# Side-chain swaps in a minibinder against a Thermaceae DUF5615 domain-containing protein

The binder covered a strand near the C-terminus of its target, a DUF5615 domain-containing protein from Thermaceae, together with part of a neighbouring helix. All structures and outcomes described here were computed, and none was measured in an experiment.

Target sequence: MANKVLLDENIPTAVLWWCISQGFDAMTAREAGLVGRSDSELNAFLHREGRVLITLDLDFSDPVKLPVGPGRIVLRPWITDGELMVRLLRRMMPLGLPRAGELFVVQVNGIARYGVEI

Starting 72-residue binder: MIPAVEVYYDPEKGEVTVRVFDGGILLIEGKKRKTEESVAFIETDDFNKLSPRIRRKIKSLIEEQIDKLLNN

The binder's first strand paired with the target through backbone hydrogen bonds from Val5, Val7 and Tyr9 to target Arg113, Ile111 and Asn109, respectively. Its second helix stretched from target Ile118 to target Pro94 and Leu95. Each trial was built on and compared with the best design so far, called the reference.

## Trial 1: Glu6Leu and Ile54Val

Glu6Leu with Ile54Val greatly underperformed the starting design in silico. Strand residue Glu6 had grazed target Ile111 and Ala112, and helix residue Ile54 had grazed target Ile118. The variant could not be placed reliably, and these light contacts did not explain the loss.

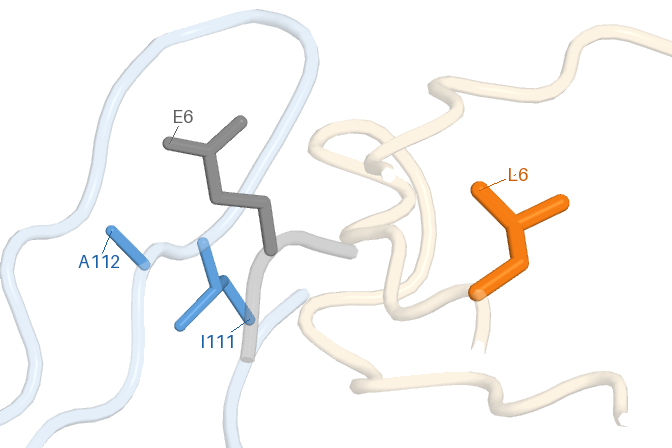
Glu6Leu overlaid on the earlier pose near target Ile111 and Ala112, with the old side chain gray, the new one orange and target residues blue. The close-ups each come from a single predicted structure, whose polar contacts are dashed; the discussion ignores those that don't recur across predictions.

## Trial 2: Val7Lys

Val7Lys underperformed in silico. Val7 had formed a backbone hydrogen bond with target Ile111, whereas the variant had no dependable binding mode. Replacing a strand-favouring, β-branched residue with a flexible, charged one may have disturbed the pairing.

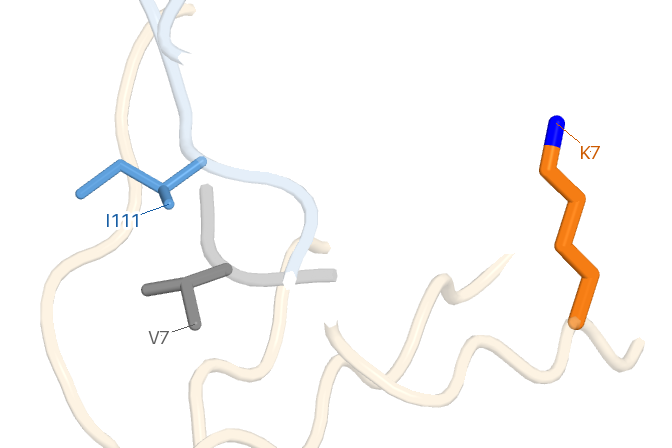
Val7Lys overlaid on the earlier pose beside target Ile111.

## Trial 3: Lys68Val and Leu69Phe

Together, Lys68Val and Leu69Phe underperformed the reference. Both original helix residues had rested against target Pro94 and Leu95. Val68 retained only Pro94, while Phe69 met target Arg91 and Ile111 instead. Uncovering Leu95 may have contributed, but the swaps were not separated.

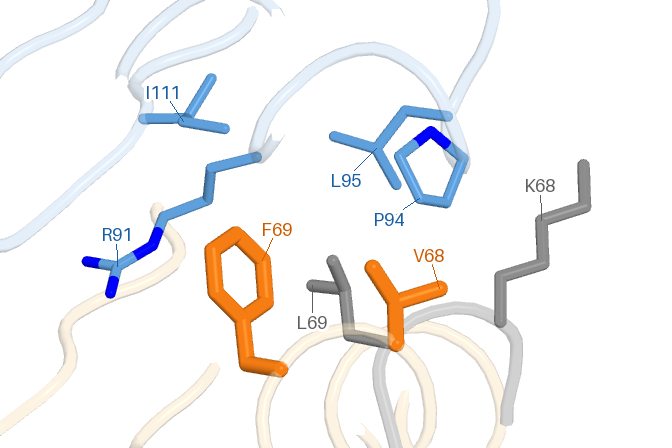
Lys68Val and Leu69Phe with target Arg91, Pro94, Leu95 and Ile111.

## Trial 4: Pro3Val

Pro3Val outperformed the starting design by a wide margin in silico and became the reference. Pro3 had leaned on target Ile118. Val3 kept that contact and added both packing and a backbone hydrogen bond with target Val116, while binder Met1 gained a backbone bond to Ile118. Unlike proline, valine has an amide hydrogen and suits an extended backbone, which probably let the strand pairing lengthen.

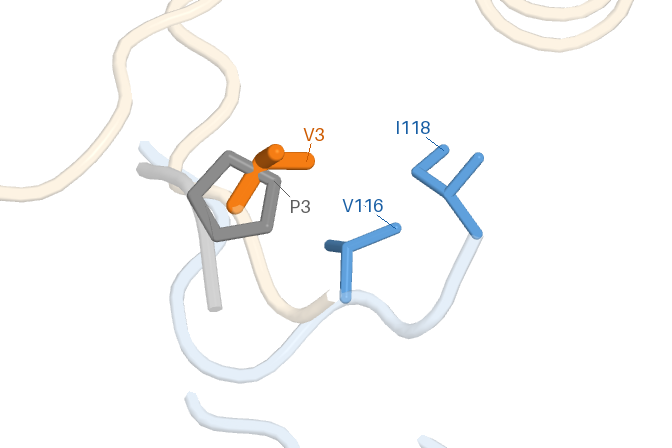
Pro3Val with target Val116 and Ile118.

## Trial 5: Gln65Thr

Gln65Thr roughly matched the reference and was not retained. From the helix, Gln65 had contacted target Leu95 and Arg113 and hydrogen-bonded to the latter. The shorter threonine only brushed them, while binder Val5 gained contact with Arg113. The hydrogen bond therefore appeared dispensable.

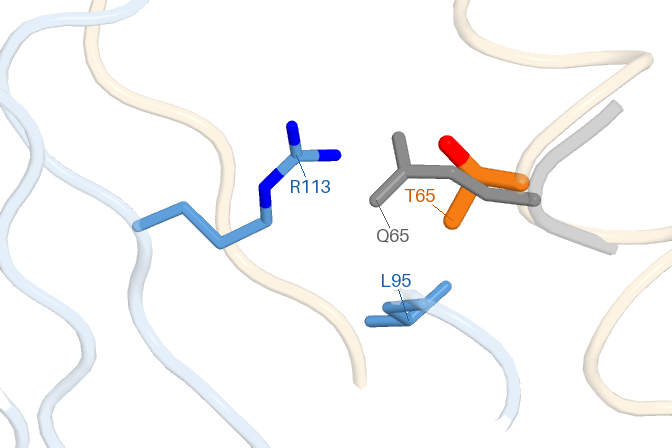
Gln65Thr with target Leu95 and Arg113.

## Trial 6: Ile58Lys and Gln65Ala

The variant carrying Ile58Lys and Gln65Ala underperformed severely. Lys58 kept isoleucine's contact with target Ile118 and added a hydrogen bond to its backbone, while Ala65 lost target Arg113 and scarcely reached Leu95. Binder Met1 lost its backbone bond, and that of Val3 moved from target Val116 to Gly115, suggesting a disturbed strand end.

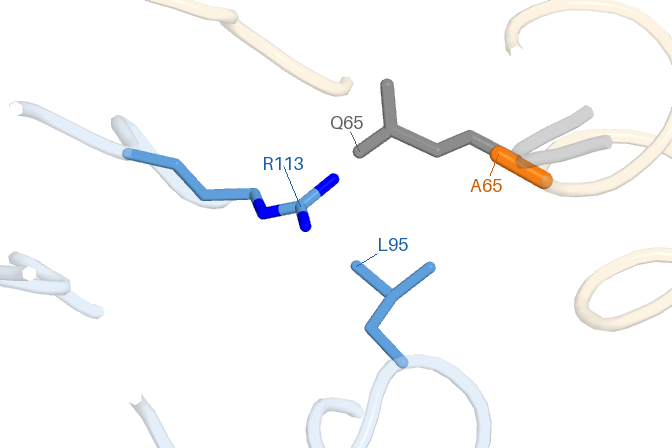
Gln65Ala with target Leu95 and Arg113.

## Trial 7: Ile2Val and Leu69Ala

Combining Ile2Val with Leu69Ala gave a design that underperformed in silico. Strand residue Ile2 had covered target Gly115, Val116 and Glu117, but valine reached only Gly115. Ala69 kept little of leucine's contact with target Leu95, and binder Gln65 also lost packing. Either shortened side chain could have been responsible.

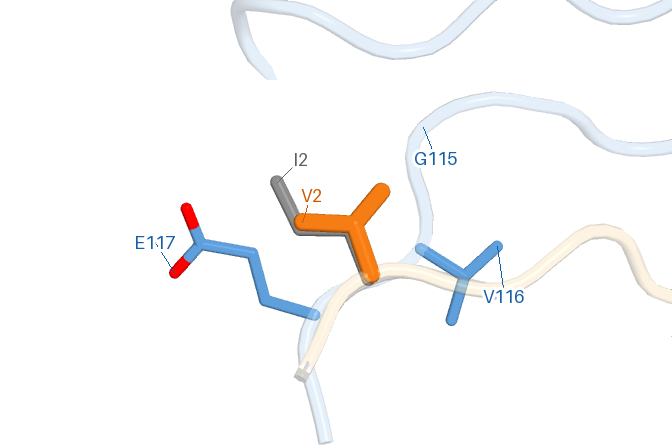
Ile2Val with target Gly115, Val116 and Glu117.

## Trial 8: Tyr8His and Gln65Tyr

Tyr8His plus Gln65Tyr underperformed the reference. Strand position 8 stayed at the fringe of target Asn109 and Gly110, and Tyr65 reproduced glutamine's contacts with target Leu95 and Arg113, including the hydrogen bond. The contacts left this result unexplained.

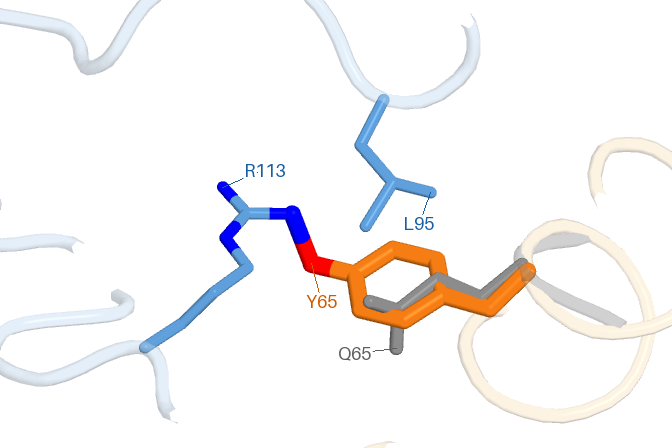
Gln65Tyr with target Leu95 and Arg113.

## Trial 9: Val7Thr and Leu69Phe

With Val7Thr and Leu69Phe, the design performed about level with the reference, and neither swap was kept. Threonine, β-branched like valine, preserved the backbone bond to target Ile111. Phe69 held target Leu95 and added Arg91 and Ile111, while binder Gln65 lost packing against target Arg113. Both swaps seemed tolerated, although opposing effects could have cancelled.

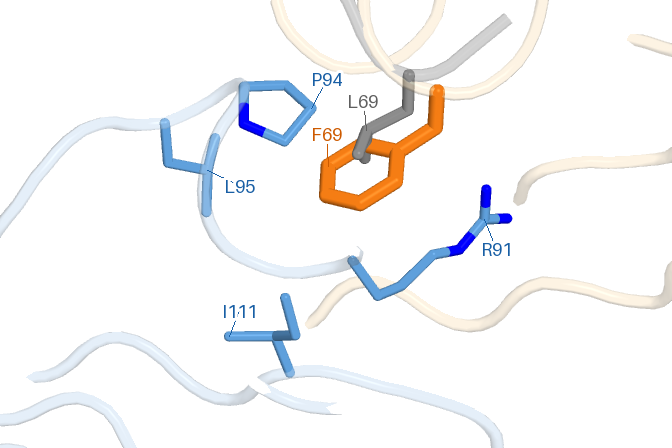
Leu69Phe with target Arg91, Pro94, Leu95 and Ile111.

## Trial 10: Leu69Lys

Leu69Lys underperformed by a large margin in silico. Leucine had sat against target Leu95, whereas lysine only skimmed target Arg91. The swap probably cost a hydrophobic contact while bringing like charges together.

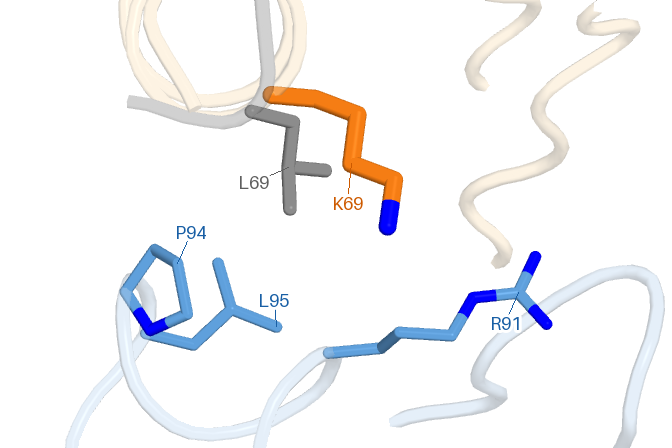
Leu69Lys with target Arg91, Pro94 and Leu95.

## Trial 11: Ile58Lys

On its own, Ile58Lys greatly underperformed. Lysine again retained contact with target Ile118 and bonded to its backbone, and binder Val5 and Val20 gained packing. However, the backbone bonds from binder Met1 to Ile118 and from Val3 to target Val116 disappeared. A charge at this nonpolar contact apparently unsettled the strand end, which could also account for trial 6.

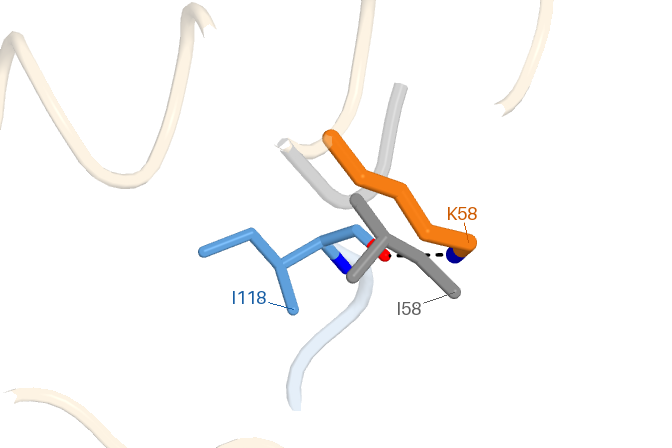
Ile58Lys with target Ile118.

## Trial 12: Lys68Tyr

In silico, Lys68Tyr underperformed heavily. Lysine had spanned target Pro94 and Leu95, but tyrosine met only Pro94, and binder Leu69 also lost Leu95. The bulky ring may have shifted this end of the helix on the target.

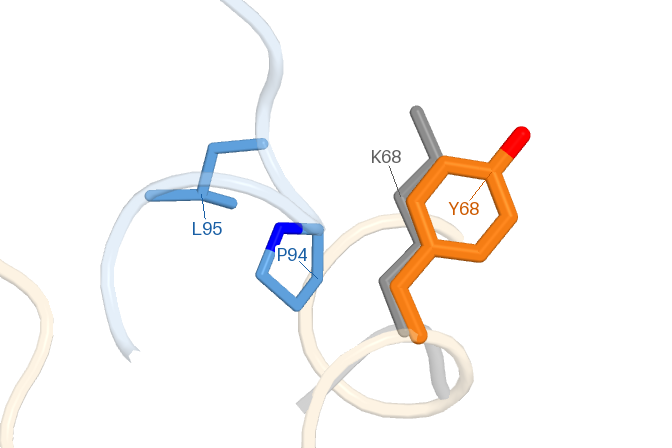
Lys68Tyr with target Pro94 and Leu95.

## Trial 13: Ile2Val and Lys68Glu

The pair Ile2Val and Lys68Glu underperformed the reference. Val2 again gave up target Val116 and Glu117, while Glu68 kept target Pro94 but not Leu95. The effects of reduced packing and reversed charge could not be told apart.

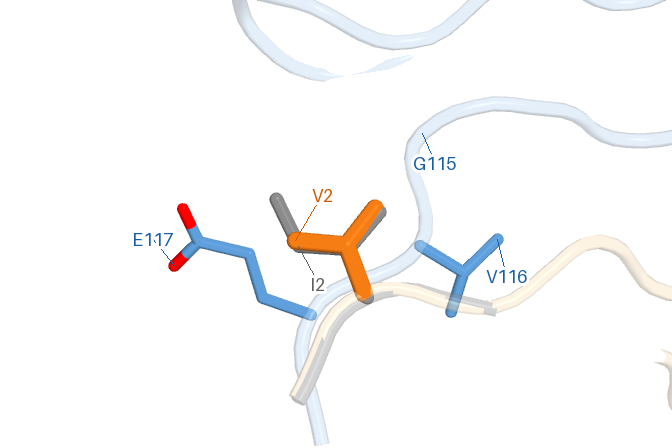
Ile2Val with target Gly115, Val116 and Glu117.

## Trial 14: Tyr9Trp

Tyr9Trp made little difference in silico and was not carried forward. Tryptophan preserved the strand's backbone bond to target Asn109 but lost tyrosine's contact with target Arg91, suggesting that this ring contact contributed little.

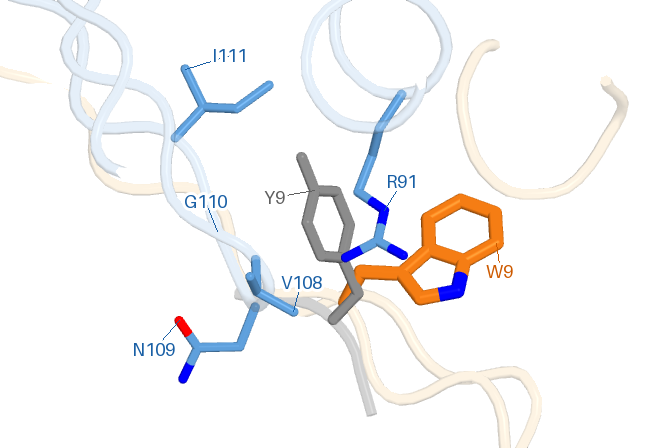
Tyr9Trp with target Arg91, Val108, Asn109, Gly110 and Ile111.

## Trial 15: Tyr9Pro and Gln65Thr

Tyr9Pro with Gln65Thr outperformed in silico, and both swaps entered the reference. Pro9 kept contact with target Arg91 but lost the backbone bond to target Asn109. Thr65 gave up glutamine's hydrogen bond and only grazed target Leu95 and Arg113. Because Gln65Thr alone had been neutral, the gain pointed to proline, by itself or in combination. The contacts did not explain it, although proline might have stiffened the end of the strand.

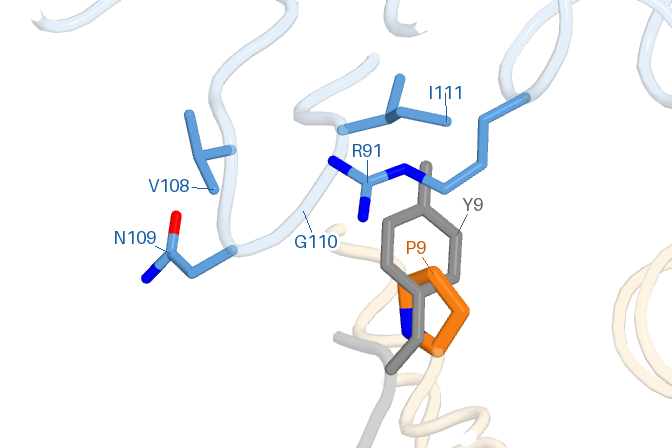
Tyr9Pro with target Arg91, Val108, Asn109, Gly110 and Ile111.

## Trial 16: Leu69Met

Leu69Met was on a par with the new reference, which stayed in place. Like leucine, methionine lay against target Pro94 and Leu95, consistent with a site that accepted several sizeable hydrophobic side chains.

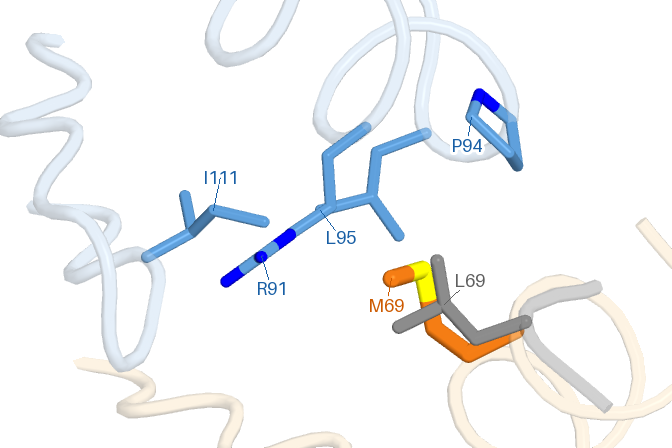
Leu69Met with target Arg91, Pro94, Leu95 and Ile111.

## Trial 17: Glu6Tyr and Thr65Tyr

Introduced together, Glu6Tyr and Thr65Tyr underperformed in silico. Both original residues had made only marginal contact. Tyr6 met target Ala112 and Tyr114, and Tyr65 met target Leu95 and Arg113, with new hydrogen bonds to Tyr114 and Arg113. These added contacts did not account for the decline.

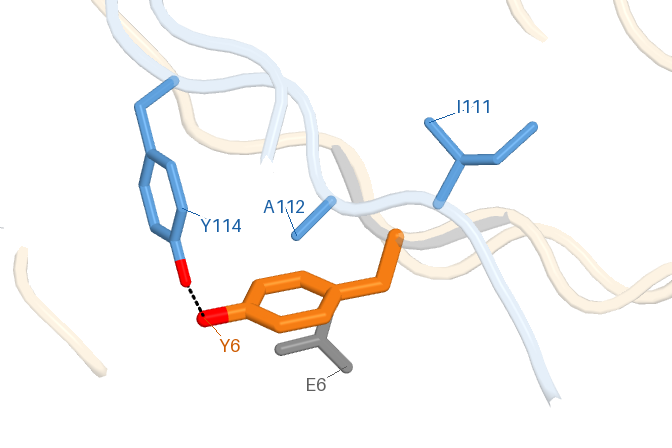
Glu6Tyr with target Ile111, Ala112 and Tyr114.

## The design with Pro3Val, Tyr9Pro and Gln65Thr

The best design overall came from trial 15 and greatly outperformed the start in silico, with a confidently predicted interface.

Final sequence: MIVAVEVYPDPEKGEVTVRVFDGGILLIEGKKRKTEESVAFIETDDFNKLSPRIRRKIKSLIEETIDKLLNN

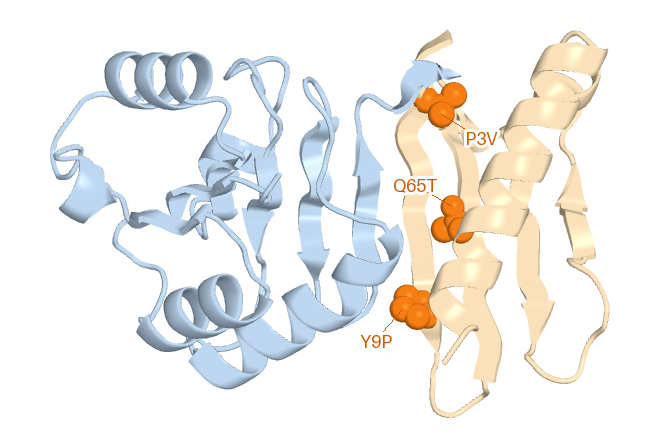
The whole final complex, with the target pale blue, the binder pale orange and side chains that differ from the start as orange spheres.

## What the target wanted from a binder

The predictions favoured a binder strand paired with target residues 111 to 118 through the backbones of binder positions 1, 3, 5 and 7. Valine was strongly preferred to proline at position 3, yet proline suited position 9, at the far end of the pairing, alongside Thr65. Position 7 accommodated β-branched residues. Isoleucine covered more of the target than valine at position 2, although that swap was never tested alone.

On the binder's helix, the predictions favoured nonpolar Ile58 against target Ile118, Lys68 against target Pro94, and a sizeable hydrophobic residue such as leucine or methionine at position 69 against target Leu95. Position 65 needed no hydrogen bond to the target, and threonine sufficed.

They disfavoured lysine at binder positions 7, 58 and 69, and tyrosine at 68. Less certainly, because the evidence came from paired swaps, they also disfavoured tyrosine at 65, valine or glutamate at 68, and replacement of Glu6. Extra side-chain contacts alone were a poor guide to predicted binding.